# Fitting a minibinder to a DUF882 domain-containing protein

How do you cover a patch of greasy side chains when charges sit all around it? That is the problem at this site on a DUF882 domain-containing protein. Leucine, valine and aromatic residues lie beside acidic and basic ones, and burying the first group risks stripping water from the second.

Here is the target: MTKNFKLKEFECKCGCDMPLEVYENIIKLASQLQFLRDYTGRPITINSAYRCPEHNEKVGGSKTSQHLLGKAADITIQSLKPAEVFVLIEDLIDMGHMLQGGLGLYDTFVHYDIRKTKARWNG

And here is our starting binder, 65 residues long: VLSDAEIDALVEEILRRNPDFVRRRTSFEAQFEAARAFAEEHGLDAREYDRFLRRFRRRLRRLLA

A model of the two together, with the target as the first chain:
């Protein structure tokens, strides 16, 4: 995977196998999170990444969720508030260091995805 | 609830108090620490802090460009 991220951290919580297309997206996603890890120097916790269709439905996820494609991760960064993580990623996207995508601010985590189109929301 | 104009005024104030954010390109850690302290000083709630922080970072990015 990358220096600080193992494939296990991105797997569906149900333990199912990861389709090849999902795996390819996870490699790209992990490279983005590795840049963020290097930039902050702080451990990143992945609360949720790939969700298979069954698990996504169980947790109430959208049918069009980027988690279904392995393009999204819900993360926290130690010692940073979610709002601070959100703006750091936004900065890195604007500077061209991270891929453009969806960025959602929730009470306890940040959703980042690599859908390529800009989307911003509060959870 | 503070208006966007009131939030922008706070952004200009924190920048005025901290010229080194631009002149010395201080770390994001120092900038966030200052932002948290500034928000506490002005009694910002969580939503106001989020709005302040996003506008502060946007303004700072433009100054550093």
């Amino acid at each position: 995977m990358t220096k600080n991220f193992k494939l296990k951290e991105f797997e569906c919580k149900c333990g199912c196998d990861m389709p090849l297309e999902v795996y390819e997206n996870i490699i790209k996603l992990a490279s983005q999170l590795q840049f963020l890890r290097d930039y902050t120097g702080r451990p990143i916790t992945i609360n949720s990444a790939y969700r298979c269709p069954e698990h996504n439905e169980k947790v109430g996820g959208s049918k069009t969720s980027q988690h279904l494609l392995g393009k999204a991760a819900d993360i926290t960064i130690q010692s940073l508030k979610p709002a601070e993580v959100f703006v750091l990623i936004e900065d890195l996207i604007d500077m061209g260091h991270m891929l453009q995508g969806g960025l959602g601010l929730y009470d306890t985590f940040v959703h980042y995805d690599i859908r390529k189109t800009k989307a911003r929301w509060n959870g | 609830v503070l208006s966007d104009a009131e939030i922008d005024a706070l952004v200009e104030e924190i920048l005025r108090r901290n010229p080194d954010f631009v002149r010395r390109r201080t770390s994001f850690e120092a900038q966030f620490e200052a932002a948290r302290a500034f928000a506490e000083e002005h009694g910002l709630d969580a939503r106001e802090y989020d709005r302040f922080l996003r506008r502060f970072r946007r303004r700072l990015r433009r100054l550093l460009a």

Every structure and every shift in binding here comes from a computational model, and nothing is measured.

The binder presents its third and fourth helices to the target. Each variant is built on the current lead, the best design so far, and compared with it.

## 1. F32->H

As a result of F32->H, a great deal of predicted affinity is lost. The binder's F32, on helix 3, lies against the target's L80, E84, V87 and L88. With histidine there, the model finds no placement it trusts. A smaller, more polar ring is presumably a poor cover for those aliphatic side chains.

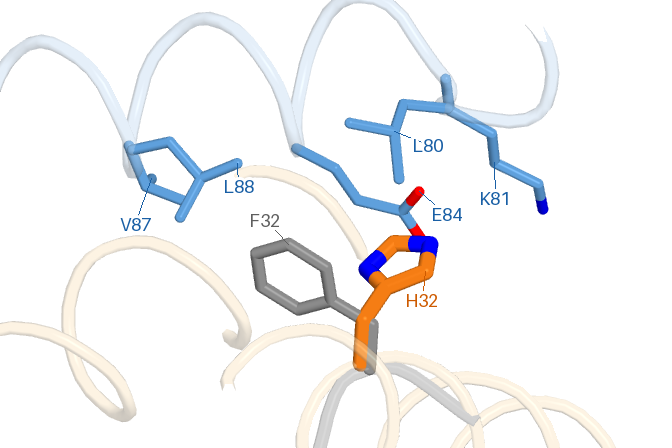
F32->H laid onto the earlier pose near target L80, E84, V87 and L88, with the old side chain gray, the new one orange and target residues blue. Here and below, any dashes link polar atoms that lie close in one sampled model; some don't hold up in repeat predictions, and the text doesn't count them.

## 2. E29->D

Consider E29->D, which tends to leave predicted binding alone. Glutamate and aspartate both form a salt bridge with the target's R42, so the charge seems to matter more than the reach. The binder's R36 and Y49 pick up contacts with target K81 and A83, to no evident benefit. We keep the starting design.

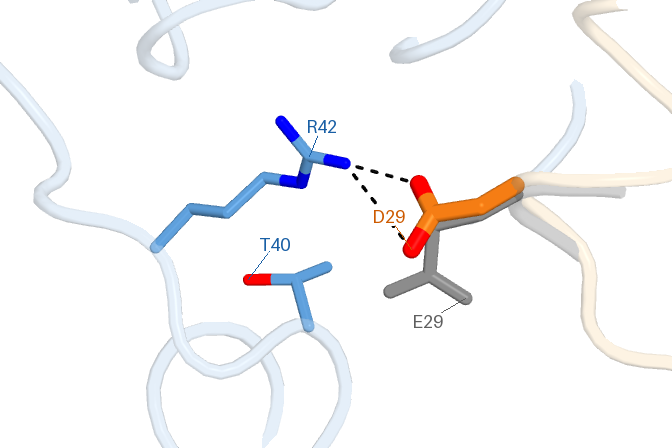
E29->D beside target T40 and R42.

## 3. D50->L

For the D50->L variant, modelled binding improves. The aspartate on helix 4 holds a charge against the target's nonpolar A83 and L105. Leucine keeps L105 and trades A83 for the ring of F86, which is plausibly a better chemical match. The extra R36 and Y49 contacts return too, but they brought no gain a moment ago. This becomes the current lead.

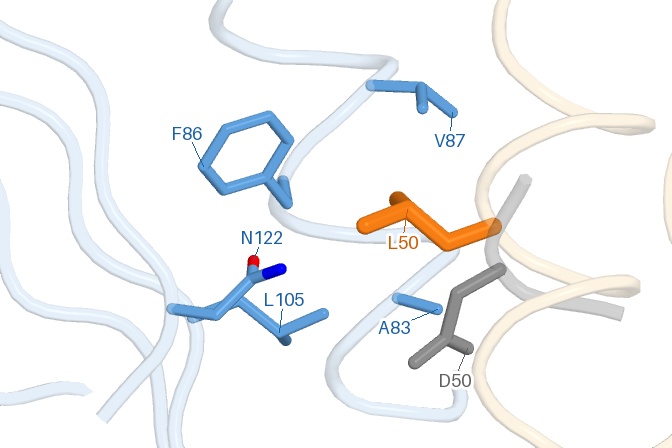
D50->L among target A83, F86, V87 and L105.

## 4. L50->N/L53->D

With L50->N/L53->D, predicted affinity falls sharply. In the lead, L50 meets target F86 and L105, while L53 rests on A83, E84 and V87. The variant has no reliable bound structure. Both leucines turn polar, and the aspartate would sit near the like charge of E84, but we cannot divide the blame.

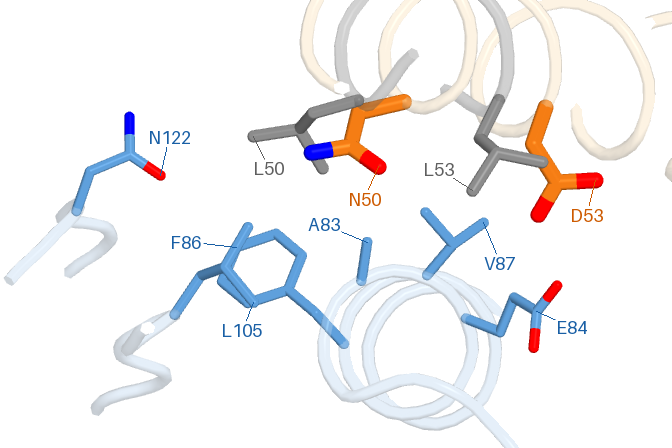
L50->N/L53->D with target A83, E84, F86, V87 and L105.

## 5. F32->H/R61->M

Consider F32->H/R61->M, which is predicted to worsen binding. The whole binder shifts. Its H32 touches target L80 and E84 but misses V87 and L88. Methionine gives up the arginine's salt bridges to target D91 and D94 and settles against Y39, L92 and M95. The binder's R54 takes over those two acids, while its L50 leaves target L105. These new contacts apparently fail to repay what is lost.

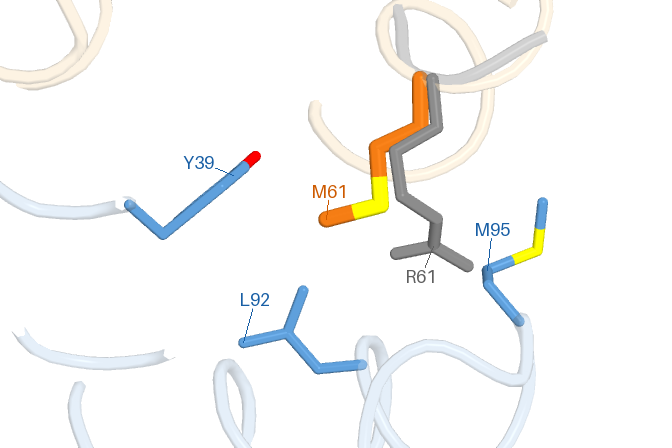
R61->M near target Y39, L92 and M95, with the old binder laid onto the new pose.

## 6. F32->H/R54->Y

For the F32->H/R54->Y variant, computed binding deteriorates badly, and no convincing complex emerges. Besides replacing the phenylalanine, we remove an arginine that leans on target F86 and pairs with E90. Histidine alone was very costly in the starting design, so this tells us little about tyrosine.

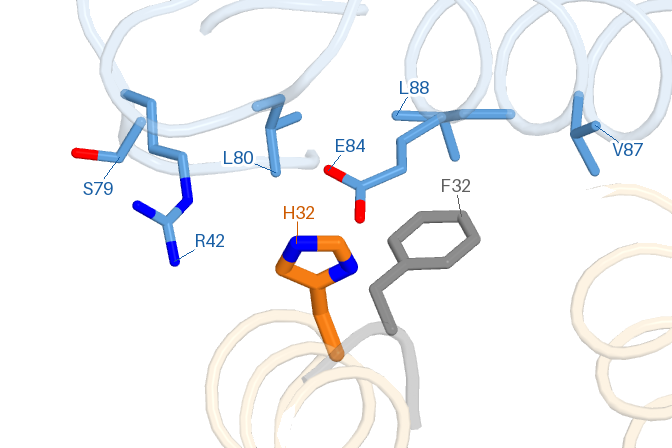
F32->H with target L80, E84, V87 and L88.

## 7. E29->D

As a result of E29->D, now made alongside L50, predicted affinity is neither gained nor lost. The shorter acid again holds the salt bridge to target R42, and the lead keeps its glutamate.

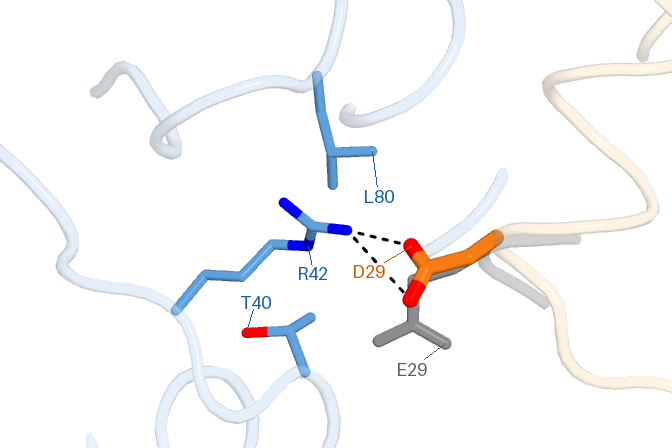
E29->D near target T40, R42 and L80.

## 8. F28->W/L53->E

Consider F28->W/L53->E, which greatly weakens predicted binding. The binder's F28 normally sits among target Y39, T40, L80 and L88, but this variant cannot be placed with confidence. Tryptophan may crowd that spot. Alternatively, an acid at position 53 may again be unwelcome beside target E84 and V87.

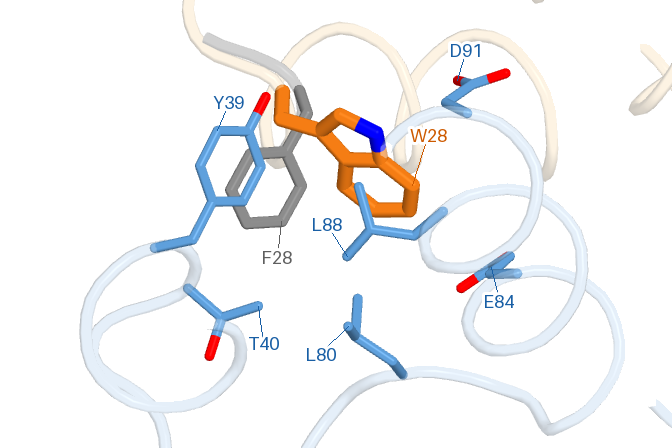
F28->W laid onto the earlier pose among target Y39, T40, L80 and L88.

## 9. R57->M

For the R57->M variant, binding probably persists unchanged in the model. Methionine keeps the arginine's contact with target V87 but loses its salt bridge to D91, and nearby packing rearranges a little. That bridge looks dispensable, perhaps because the binder's R61 also pairs with D91. The lead stays as it is.

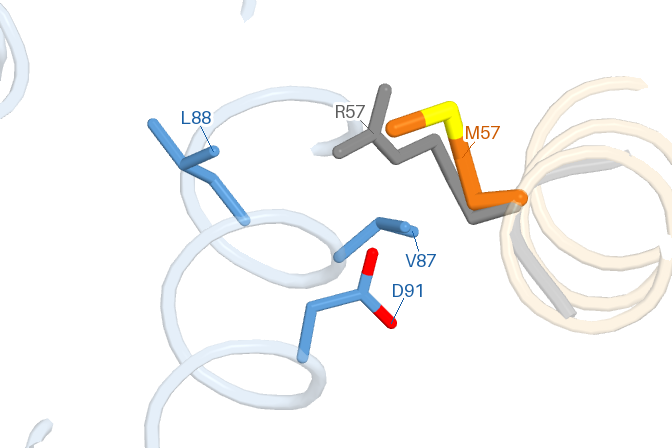
R57->M beside target V87, L88 and D91.

## 10. L50->Y/R54->K

After L50->Y/R54->K, predicted affinity is about where it was. Tyrosine keeps target F86 and L105, adds V87 and hydrogen-bonds to E90. Lysine preserves the salt bridge to E90 but lets go of F86, and the binder's R61 loses its bridge to target D94. Gains and losses may simply cancel, and we carry neither change forward.

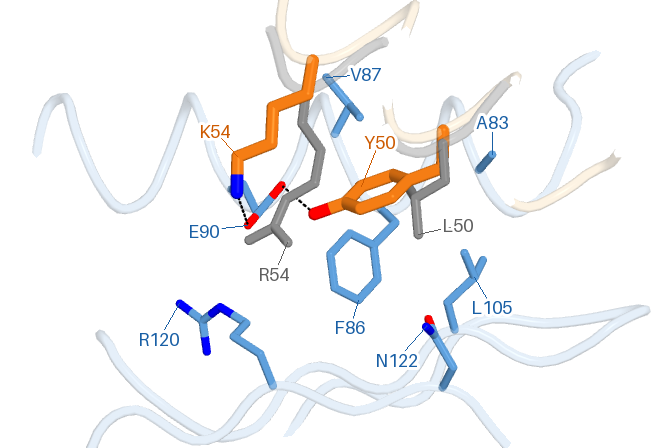
L50->Y/R54->K with target F86, V87, E90 and L105.

## 11. F28->L/R36->I

Consider F28->L/R36->I, which makes modelled binding much worse. Leucine retains target Y39 and L88 but no longer reaches T40 or L80. Isoleucine still touches target K81, but cannot replace the arginine's salt bridge to E84. That leaves an acid at the heart of the site without its counter-charge, a plausible cost, although neither change is tested alone.

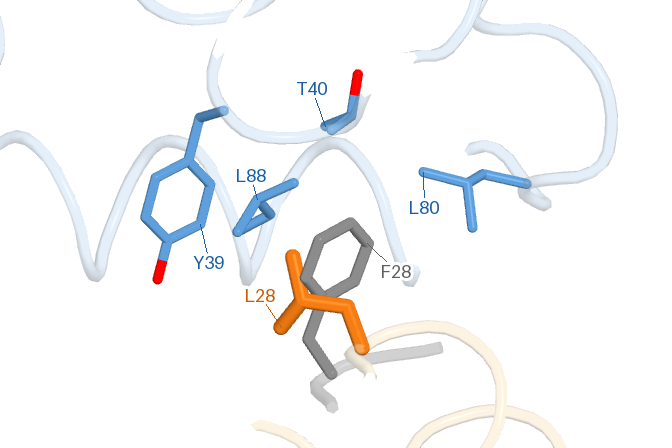
F28->L among target Y39, T40, L80 and L88.

## 12. F28->P/E29->D

For the F28->P/E29->D variant, predicted binding improves. Yet proline touches only target Y39, giving up T40, L80 and L88. Aspartate keeps the bridge to R42, and the binder's F32 exchanges target V87 for L80.

The contacts do not explain the gain. Since E29->D alone is neutral, we suspect the proline, by itself or with its neighbor. It sits near the start of helix 3, where a rigid backbone can help. Both changes enter the current lead.

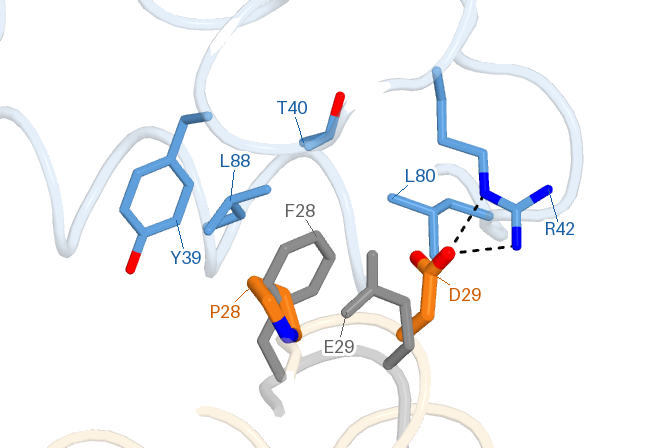
F28->P/E29->D near target Y39, T40, R42, L80 and L88.

## 13. A30->E

As a result of A30->E, predicted affinity hardly moves. This helix 3 position makes no lasting contact with the target as either residue, so the new charge presumably stays in water. The lead is unchanged.

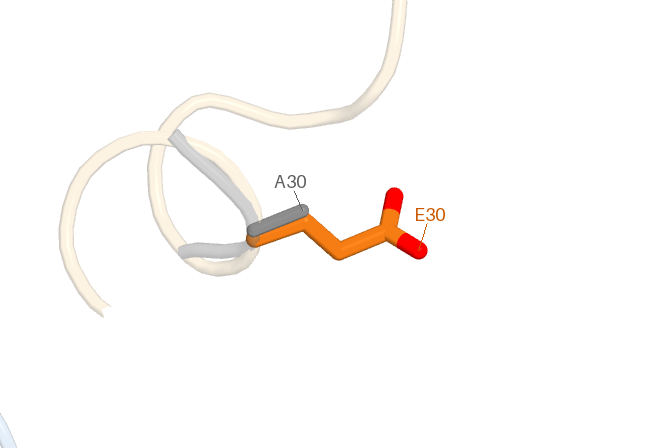
A30->E, with no target residue close enough to draw.

## 14. F32->N

Consider F32->N, which severely weakens computed binding. The lead's phenylalanine covers target L80, E84 and L88, whereas asparagine only grazes L80 and E84. As with histidine, a smaller and more polar side chain seems to leave the hydrophobic patch poorly covered.

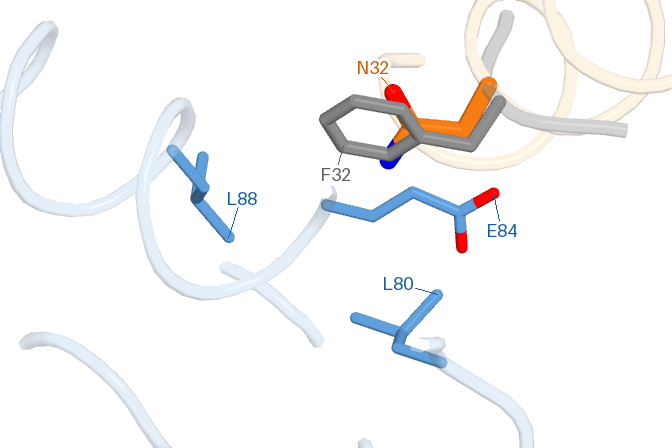
F32->N facing target L80, E84 and L88.

## 15. A30->E/E33->A

For the A30->E/E33->A variant, predicted binding stays much the same. We are moving a negative charge along helix 3 between positions that do not engage the target. The binder's R61 loses its bridge to target D94 without apparent penalty. We keep the current lead.

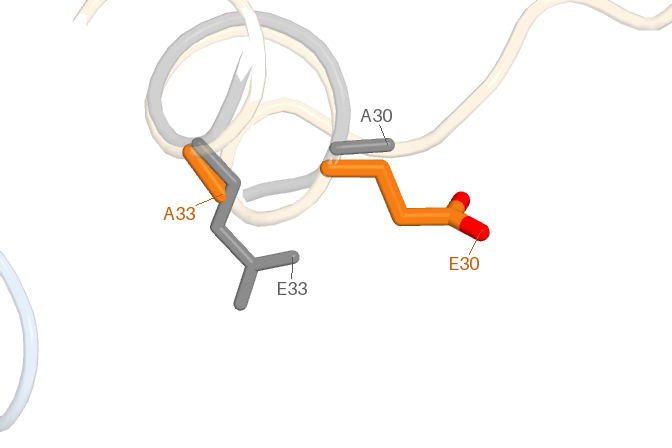
A30->E/E33->A, with no target residue near enough to show.

## 16. I14->L/A30->E

As a result of I14->L/A30->E, predicted affinity is gained. Neither position has a steady contact with the target before or after, so the interface offers no explanation. A30->E alone was neutral, which points to the leucine in helix 1, or to the pair. Leucine favors helices more than isoleucine does and might steady the fold, but that is conjecture. This is now the current lead.

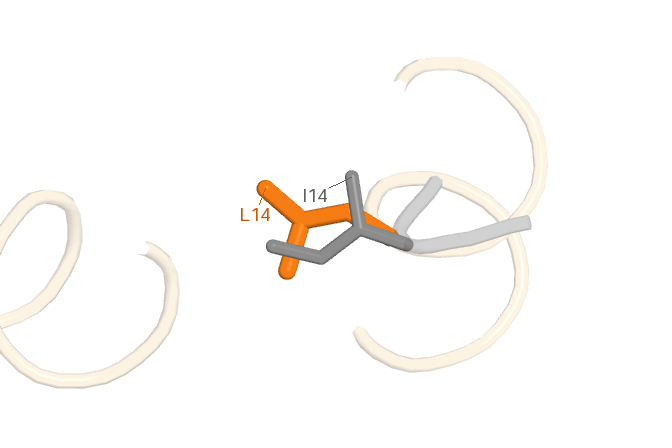
I14->L, with no target residue within drawing range.

## 17. P28->Y/F32->M

Consider P28->Y/F32->M, which brings a large drop in predicted binding. Tyrosine touches target L88 in place of the proline's Y39. Methionine keeps E84 but loses both L80 and L88, and the binder's D29 no longer rests against target R42. Losing the aromatic ring at 32, the proline at 28, or both could be responsible.

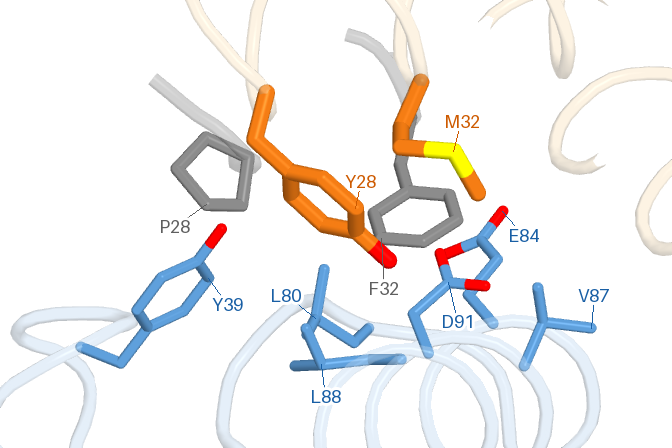
P28->Y/F32->M with target Y39, L80, E84 and L88.

## What this target wants

The best design is variant 16, which carries I14->L/F28->P/E29->D/A30->E/D50->L. Its modelled interface is confident, and it is predicted to bind far better than the start.

Here is its sequence: VLSDAEIDALVEELLRRNPDFVRRRTSPDEQFEAARAFAEEHGLDAREYLRFLRRFRRRLRRLLA

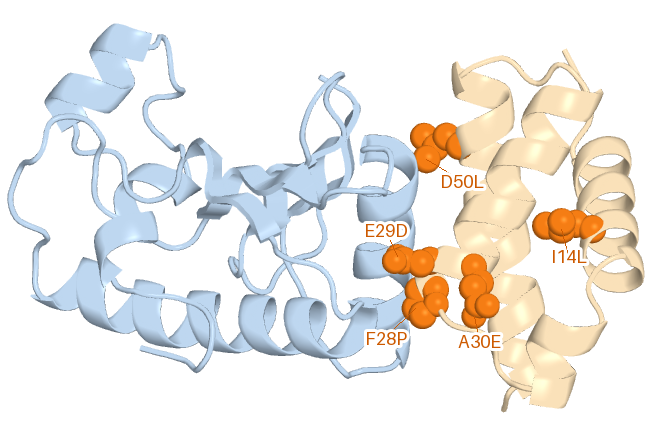
The final complex, with the target pale blue, the binder pale orange and side chains that differ from the start as orange spheres.

The predictions favor a hydrophobic center. Keep phenylalanine at binder position 32, over target L80, E84 and L88, since every variant replacing it fares worse. Keep leucine at 53, against target A83, E84 and V87, though it is only ever replaced alongside another change. At 50, facing target L105, leucine is preferred to aspartate, and tyrosine is tolerated together with K54.

Around that center, they favor complementary charges: either acid at binder position 29 for target R42, arginine at 36 for E84, and a basic residue at 54 for E90. The evidence for 36 and 54 comes from paired changes. The binder's R57 and R61 both pair with target D91, and the bridge from R57 appears optional.

The model also prefers proline at 28 with aspartate at 29, and leucine at 14 with glutamate at 30, for reasons the contacts do not reveal. Avoid small or polar residues at 32, and be wary of acids at 53. Finally, do not assume that touching more of the target means tighter predicted binding.